Designing a minibinder against a fungal protein repair methyltransferase

The target is protein-L-isoaspartate(D-aspartate) O-methyltransferase from Rhizoctonia solani, possibly just one domain of it: MAWACSGKTNIELVNNMLNAGLFKSELVGEALRRVDRANYVRNKHEAYYDSPQSIGHAATISAPHMHAHATEYLLPLLTPGAKVLDVGSGSGYTCAIFHHLVNPTGTEGGKVVGIEHISELVDWSIENLKRDGLGAHIESGAIKMVCGDGRLGEP

The starting binder is this 81-residue miniprotein: MSRIERIRELMRELVEEARSSDDPSGKVAVNVFVSPGSGAPSREGEDEYAERIVKEVEKIVEDNPDVIVFLVFEDDFDKIL

Computed backbone of the complex, before any changes:
Amino acid sequence: MAWACSGKTNIELVNNMLNAGLFKSELVGEALRRVDRANYVRNKHEAYYDSPQSIGHAATISAPHMHAHATEYLLPLLTPGAKVLDVGSGSGYTCAIFHHLVNPTGTEGGKVVGIEHISELVDWSIENLKRDGLGAHIESGAIKMVCGDGRLGEP
Amino acid sequence: MSRIERIRELMRELVEEARSSDDPSGKVAVNVFVSPGSGAPSREGEDEYAERIVKEVEKIVEDNPDVIVFLVFEDDFDKIL
Repeated sequence: MAWACSGKTNIELVNNMLNAGLFKSELVGEALRRVDRANYVRNKHEAYYDSPQSIGHAATISAPHMHAHATEYLLPLLTPGAKVLDVGSGSGYTCAIFHHLVNPTGTEGGKVVGIEHISELVDWSIENLKRDGLGAHIESGAIKMVCGDGRLGEP
Repeated sequence: MSRIERIRELMRELVEEARSSDDPSGKVAVNVFVSPGSGAPSREGEDEYAERIVKEVEKIVEDNPDVIVFLVFEDDFDKIL
């Protein structure tokens, strides 16, 4: 079985995944379309490939179809107003998706916290979210990106 | 504060916010992505790290039976074919 849902644009990628049955819910599709994956990858030329990609620091961003599967599975819990913790938040991509589900209009009181132990990835994820137009939600606290301490006293 | 202790603190904060909010659902969703390239020490092992997170979630759920907490591990979706 091939996961060949790559597209030339974010919209095309999402539509290909829907047509391939990788998610079913219109809410999942809408959230995925509102988050431009190019803002969360290092190599924009490969942004819409349906594959995992390195984001540096020995970390990866999962393939788009993996995010679609996870979001569909979690959808009953990702309702307006819900509180979400994303452990291993990486590029911030998943946090952005969850944000649109728990704050579809921005007034629902939903909150997304991403925790990542690599401080450079935390800083980068904030840049990504701002580039994707979510800066006001970082300012308000609707999206919060935190650096977790390492086990042996790592910063 | 260790990474696990920080995760526990954040979960408690989110549970408290859910209880005090106007949102009647009280839902807290925990999404854990554990991958070999996430910077987690390979010596600790992905299974051991995941088990520690599960135990912290279980403690939170035990103390807060009115709050829904859900875990998702990235590796579980790689096996869906």

The site centers on the target strand from K83 to V87, which pairs with the binder's first strand. On one side, the binder's first helix lies across target K111, V113 and I115. On the other, its second strand and a following loop meet the helical stretch from target M66 to L77. Every structure and binding outcome here comes from computation, not measurement. Each design is made from, and compared with, the best so far, called the parent.

1. Q: What does V72I, in the binder's second strand, do? A: It is predicted to diminish binding. Valine and isoleucine both pack against target L74, so the extra carbon brings no new partner. The space may suit the smaller residue, though the contacts alone do not explain the loss. V72 stays.

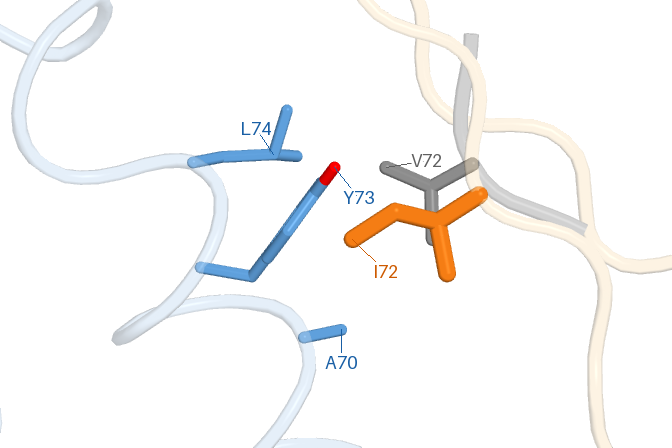
V72I beside target A70, Y73 and L74, with the old side chain gray, the new one orange and the target's residues blue. Here and below, any dashes link polar atoms that lie close in one sampled model; the description keeps to bonds found in a majority of the models.

2. Q: How does the binder respond to L14F in its first helix together with A29E in its first strand? A: Predicted affinity decreases sharply, and no reliable complex emerges. In the parent, L14 nestles among target K83, L85, K111 and V113, while A29 pairs with the target strand and touches target L77 and V84. A bulky ring could crowd the first spot, and a charge could be costly to bury in the second. Either might be responsible, and neither is kept.

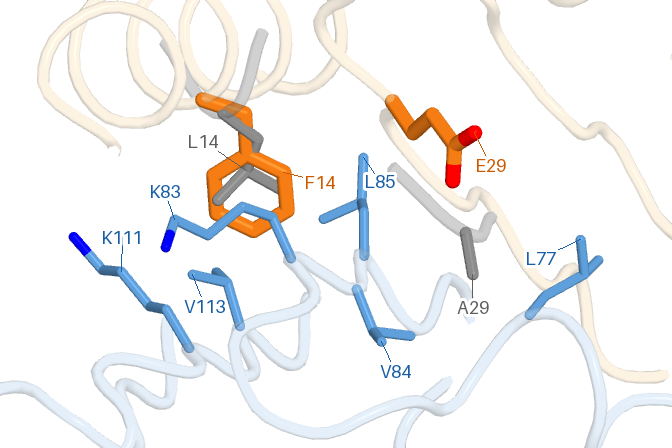
L14F and A29E with target L77, K83, V84, L85, K111 and V113.

3. Q: What about F33S, in the first strand? A: This is a predicted gain. Phenylalanine and serine make the same backbone hydrogen bond to target V87, and the ring has no steady packing partner on the target to lose. Elsewhere, binder E74 gains a hydrogen bond to target H67, so removing the ring may let that region settle closer. This design becomes the parent.

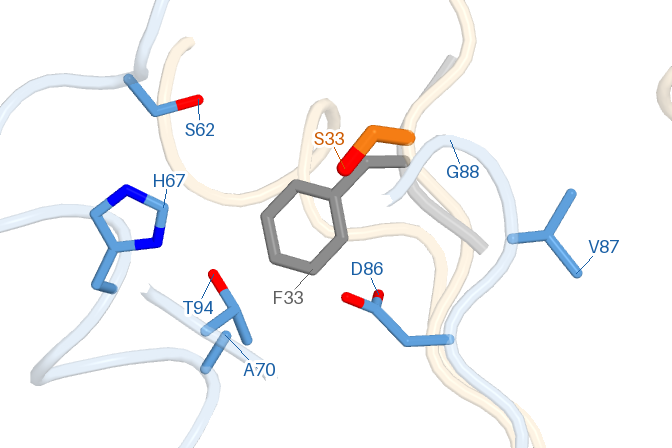
F33S amid target S62, H67, A70, D86, V87, G88 and T94.

4. Q: What follows from N31I, on the same strand? A: A large predicted loss. Isoleucine keeps the backbone bonds to target L85 and V87 and the packing on target L74 and F98, and even adds target V84. But it cannot make asparagine's hydrogen bond to target D86, which probably leaves that carboxylate poorly satisfied beside a greasy group. Binder K27 and A29 also lose some packing, and binder E74 loses its bond to target H67. N31 stays.

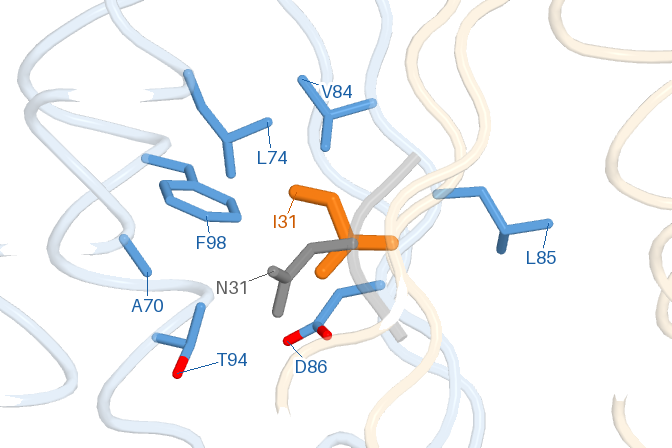
N31I with target A70, L74, V84, L85, D86, T94 and F98.

5. Q: What happens with E17D, in the first helix? A: Predicted affinity is essentially unchanged. The shorter aspartate gives up packing on target K111 but keeps the salt bridge to it and still touches target K83. Side-chain length seems to matter little while the charges can pair. The parent keeps E17.

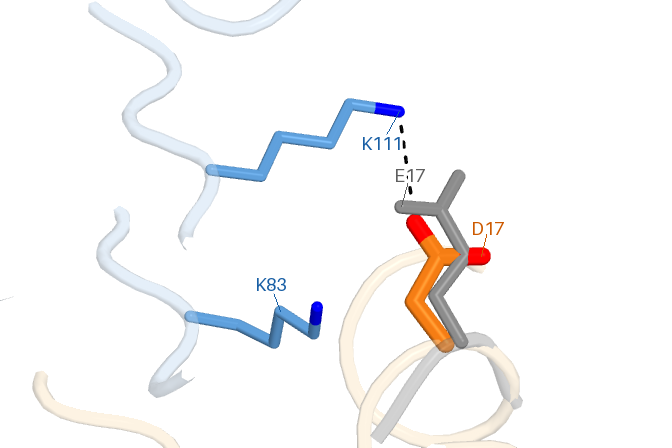
E17D beside target K83 and K111.

6. Q: And E17I at the same position? A: It is expected to reduce affinity greatly. Isoleucine packs on both target lysines, as glutamate does, but the salt bridge to K111 is gone. Binder F77 also slips off target A70. Taken with the aspartate result, this suggests that negative charge is what counts here. The mutation is dropped.

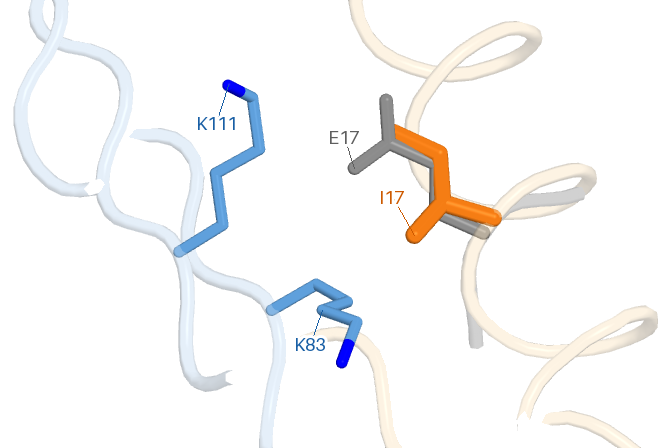
E17I beside target K83 and K111.

7. Q: How do L14I and A18Y, a turn apart in the first helix, fare together? A: They are predicted to diminish binding severely, leaving no trustworthy docking arrangement. Isoleucine branches closer to the backbone and may fit less well than leucine against target L85 and V113. Tyrosine adds considerable bulk where alanine only grazes target K83. Their effects cannot be separated, and both are discarded.

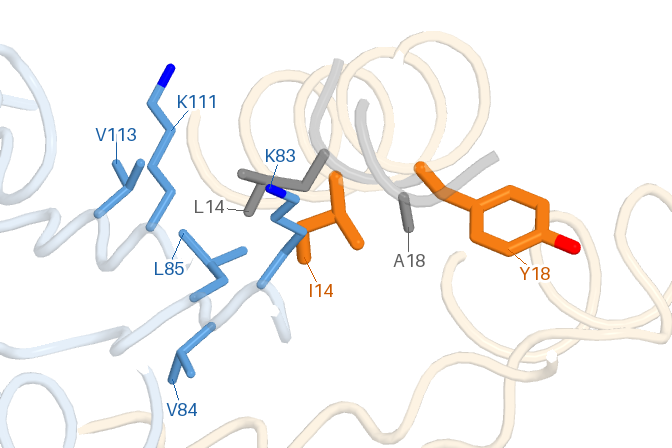
L14I and A18Y, laid onto the parent's pose, with target K83, V84, L85, K111 and V113.

8. Q: What does V72I do now that the parent carries S33? A: Predicted affinity decreases again. Valine here touches both target Y73 and L74, whereas isoleucine touches only L74, and binder E74 loses its hydrogen bond to target H67. The same outcome in two backgrounds suggests that the larger side chain sits less comfortably against this helix. V72 remains.

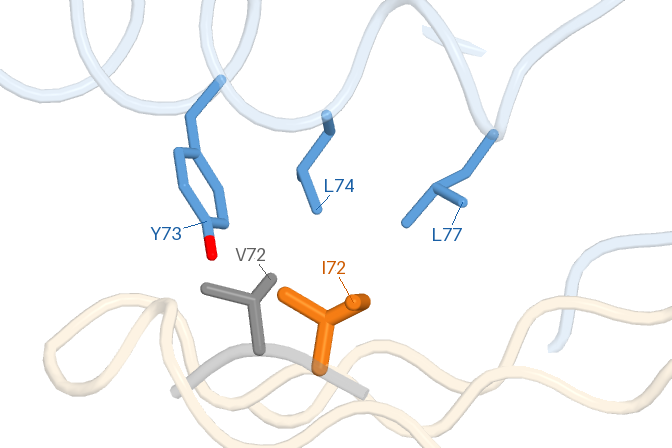
V72I with target Y73, L74 and L77.

9. Q: What is the effect of L81I, at the binder's C-terminus? A: Predicted binding holds about level. Neither residue makes lasting contact with the target. Binder V30 loses its packing on target L85, and binder F77 its packing on target A70, apparently at little cost. The parent stands.

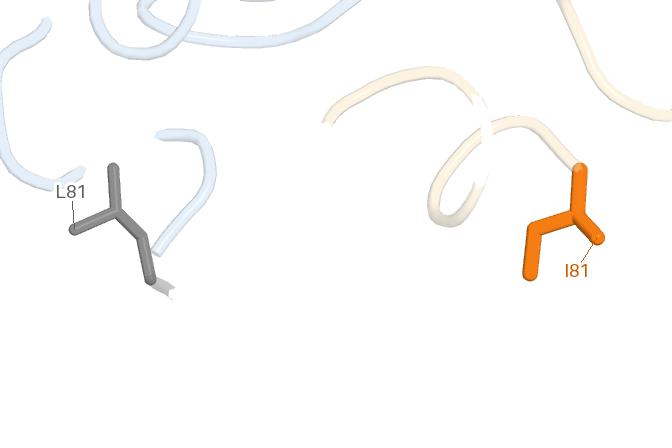
L81I, with the old binder laid onto the new pose and no target residue near enough to draw.

10. Q: What comes of G39P, in the loop after the first strand? A: No appreciable change in affinity is predicted. Glycine only brushes target H117, and proline has no steady partner. Proline restricts a backbone far more than glycine does, but this loop appears too peripheral for that to matter. G39 is retained.

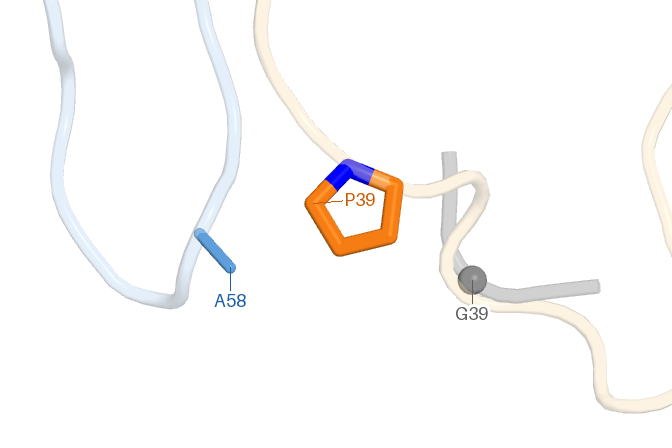
G39P near target A58, with the old binder laid onto the new pose.

11. Q: How does L81F compare with the parent? A: Its expected affinity is much the same. Like leucine and isoleucine, the aromatic ring finds no lasting hold on the target, so the terminus seems to lie outside the working interface. L81 stays.

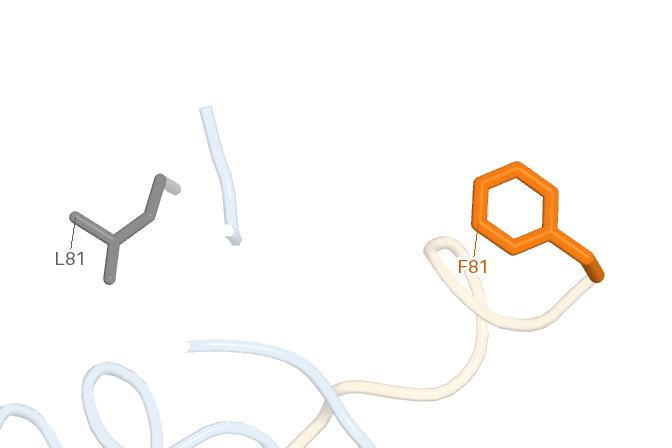
L81F, with the old binder laid onto the new pose and no target residue within drawing range.

12. Q: What does N31H do in the first strand? A: It is predicted to be neutral for binding. Histidine preserves the backbone pairing, the packing on target L74 and F98, and the hydrogen bond to target D86. It also reaches target T94, while binder E74 picks up target M66, without evident benefit. Set beside isoleucine, it suggests that a polar partner for D86 matters more than extra packing. The parent keeps N31.

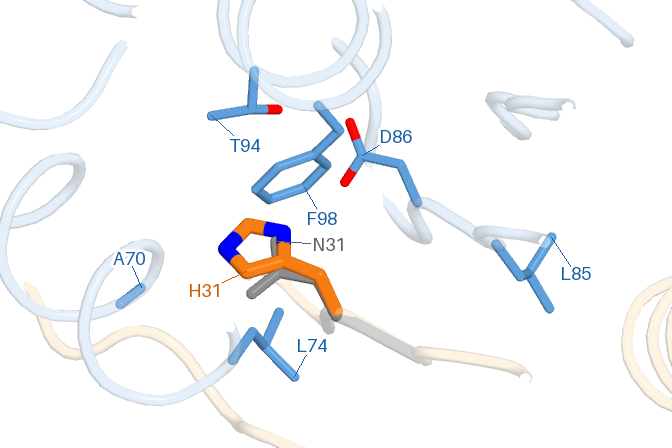
N31H among target A70, L74, L85, D86, T94 and F98.

13. Q: What happens when I7N in the first helix is combined with V30E in the first strand? A: The predicted loss is severe, with no dependable bound structure. In the parent, I7 rests on target V87 and I115, and V30 on target L85. Both mutations put polar groups against this nonpolar face, where shedding water is probably costly, and they might also unsettle the binder's fold. Neither can be blamed alone, and neither is kept.

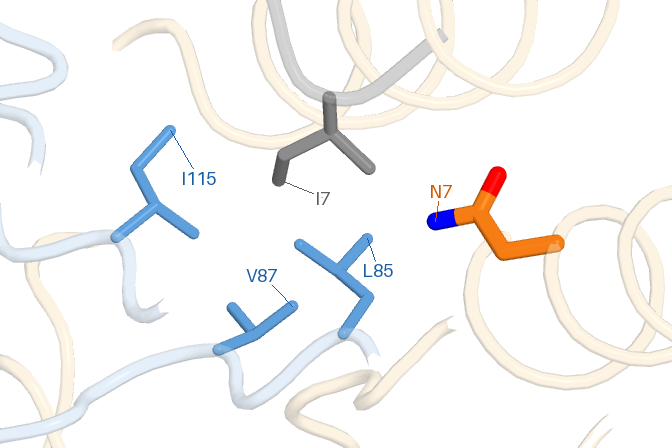
I7N, laid onto the parent's pose, with target L85, V87 and I115.

14. Q: What about R3H in the first helix with Y49M in the second? A: The pair is expected to reduce affinity. Histidine keeps arginine's contact with target H117 and adds target I115 and E116, while methionine loses tyrosine's faint touch on target V87. Binder L10 gains target V146, but binder L14 and E17 stop packing on target K111, and binder E74 loses its bond to target H67. The first helix may have shifted, though which mutation is responsible is unclear. Both are dropped.

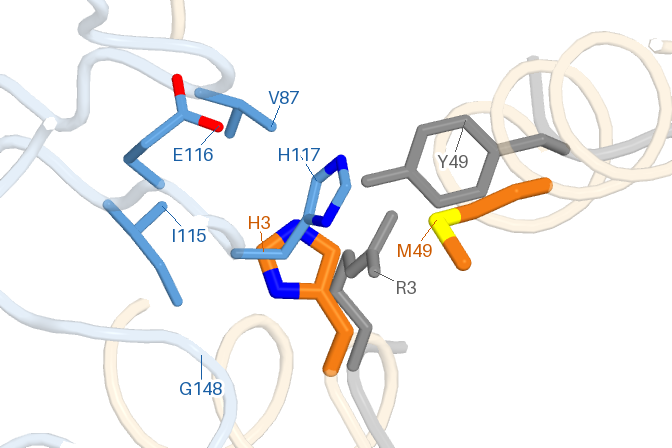
R3H and Y49M with target V87, I115, E116, H117 and G148.

15. Q: How does the loop mutation G39S fare? A: Predicted affinity barely moves. Serine's hydroxyl finds no steady partner on the target, and losing glycine's glancing contact with target H117 seems as harmless as it is with proline. The parent is unchanged.

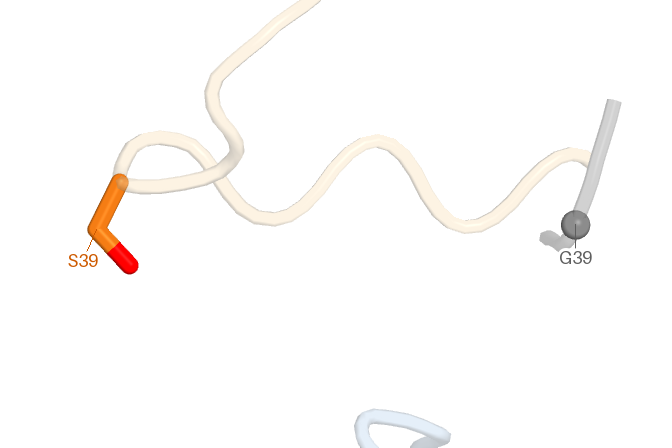
G39S, with the old binder laid onto the new pose and no target residue close enough to show.

16. Q: What results from F70K in the second strand together with F77R in the following loop? A: The combination is predicted to boost binding. Binder F70 packs on target Y73 and L77. Lysine keeps these, adds target L74 and hydrogen bonds to the backbone of target Y73, plausibly laying its hydrocarbon stem on the helix while its amine meets a carbonyl. Arginine gives up binder F77's packing on target H69, A70 and Y73 and finds no steady replacement. Elsewhere, binder M1 gains a backbone bond to target G150, binder V28 and A29 gain target K83 and L78 respectively, and binder V30 loses target L85. The credit cannot be divided between the mutations, and both are carried forward.

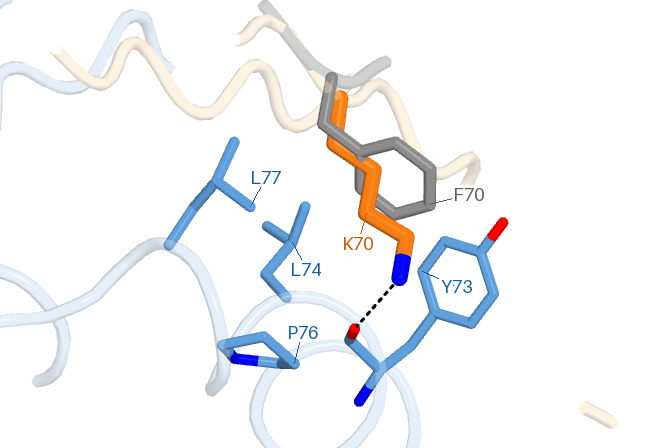
F70K against target Y73, L74, P76 and L77.

The best design overall carries F33S, F70K and F77R, with a confidently modelled interface and a large predicted gain over the start: MSRIERIRELMRELVEEARSSDDPSGKVAVNVSVSPGSGAPSREGEDEYAERIVKEVEKIVEDNPDVIVKLVFEDDRDKIL

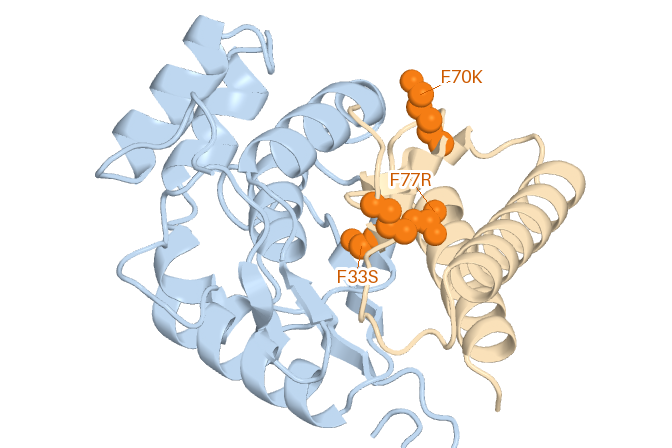
The whole final complex, with the target pale blue, the binder pale orange and the side chains that differ from the start as orange spheres.

So what does this target want? The predictions favor a binder strand that pairs, through positions 27, 29, 31 and 33, with the backbone of target K83, L85 and V87. Binder position 31 needs a hydrogen-bonding side chain for target D86, either asparagine or histidine, and position 17 needs an acid for target K111. Isoleucine at either is strongly disfavored.

Binder I7, L10 and L14 supply aliphatic cover for target L85, V87, V113 and I115. Adding bulk or polarity around this face and the paired strand looks risky, although that evidence comes only from double mutations.

Toward the target's helical stretch, the predictions favor serine over phenylalanine at binder position 33, valine over isoleucine at 72, and lysine at 70 in combination with arginine at 77. In the final model, binder E74 and D76 add hydrogen bonds to target H67 and S62. Binder positions 39 and 81 tolerate the substitutions tried but offer no predicted gain.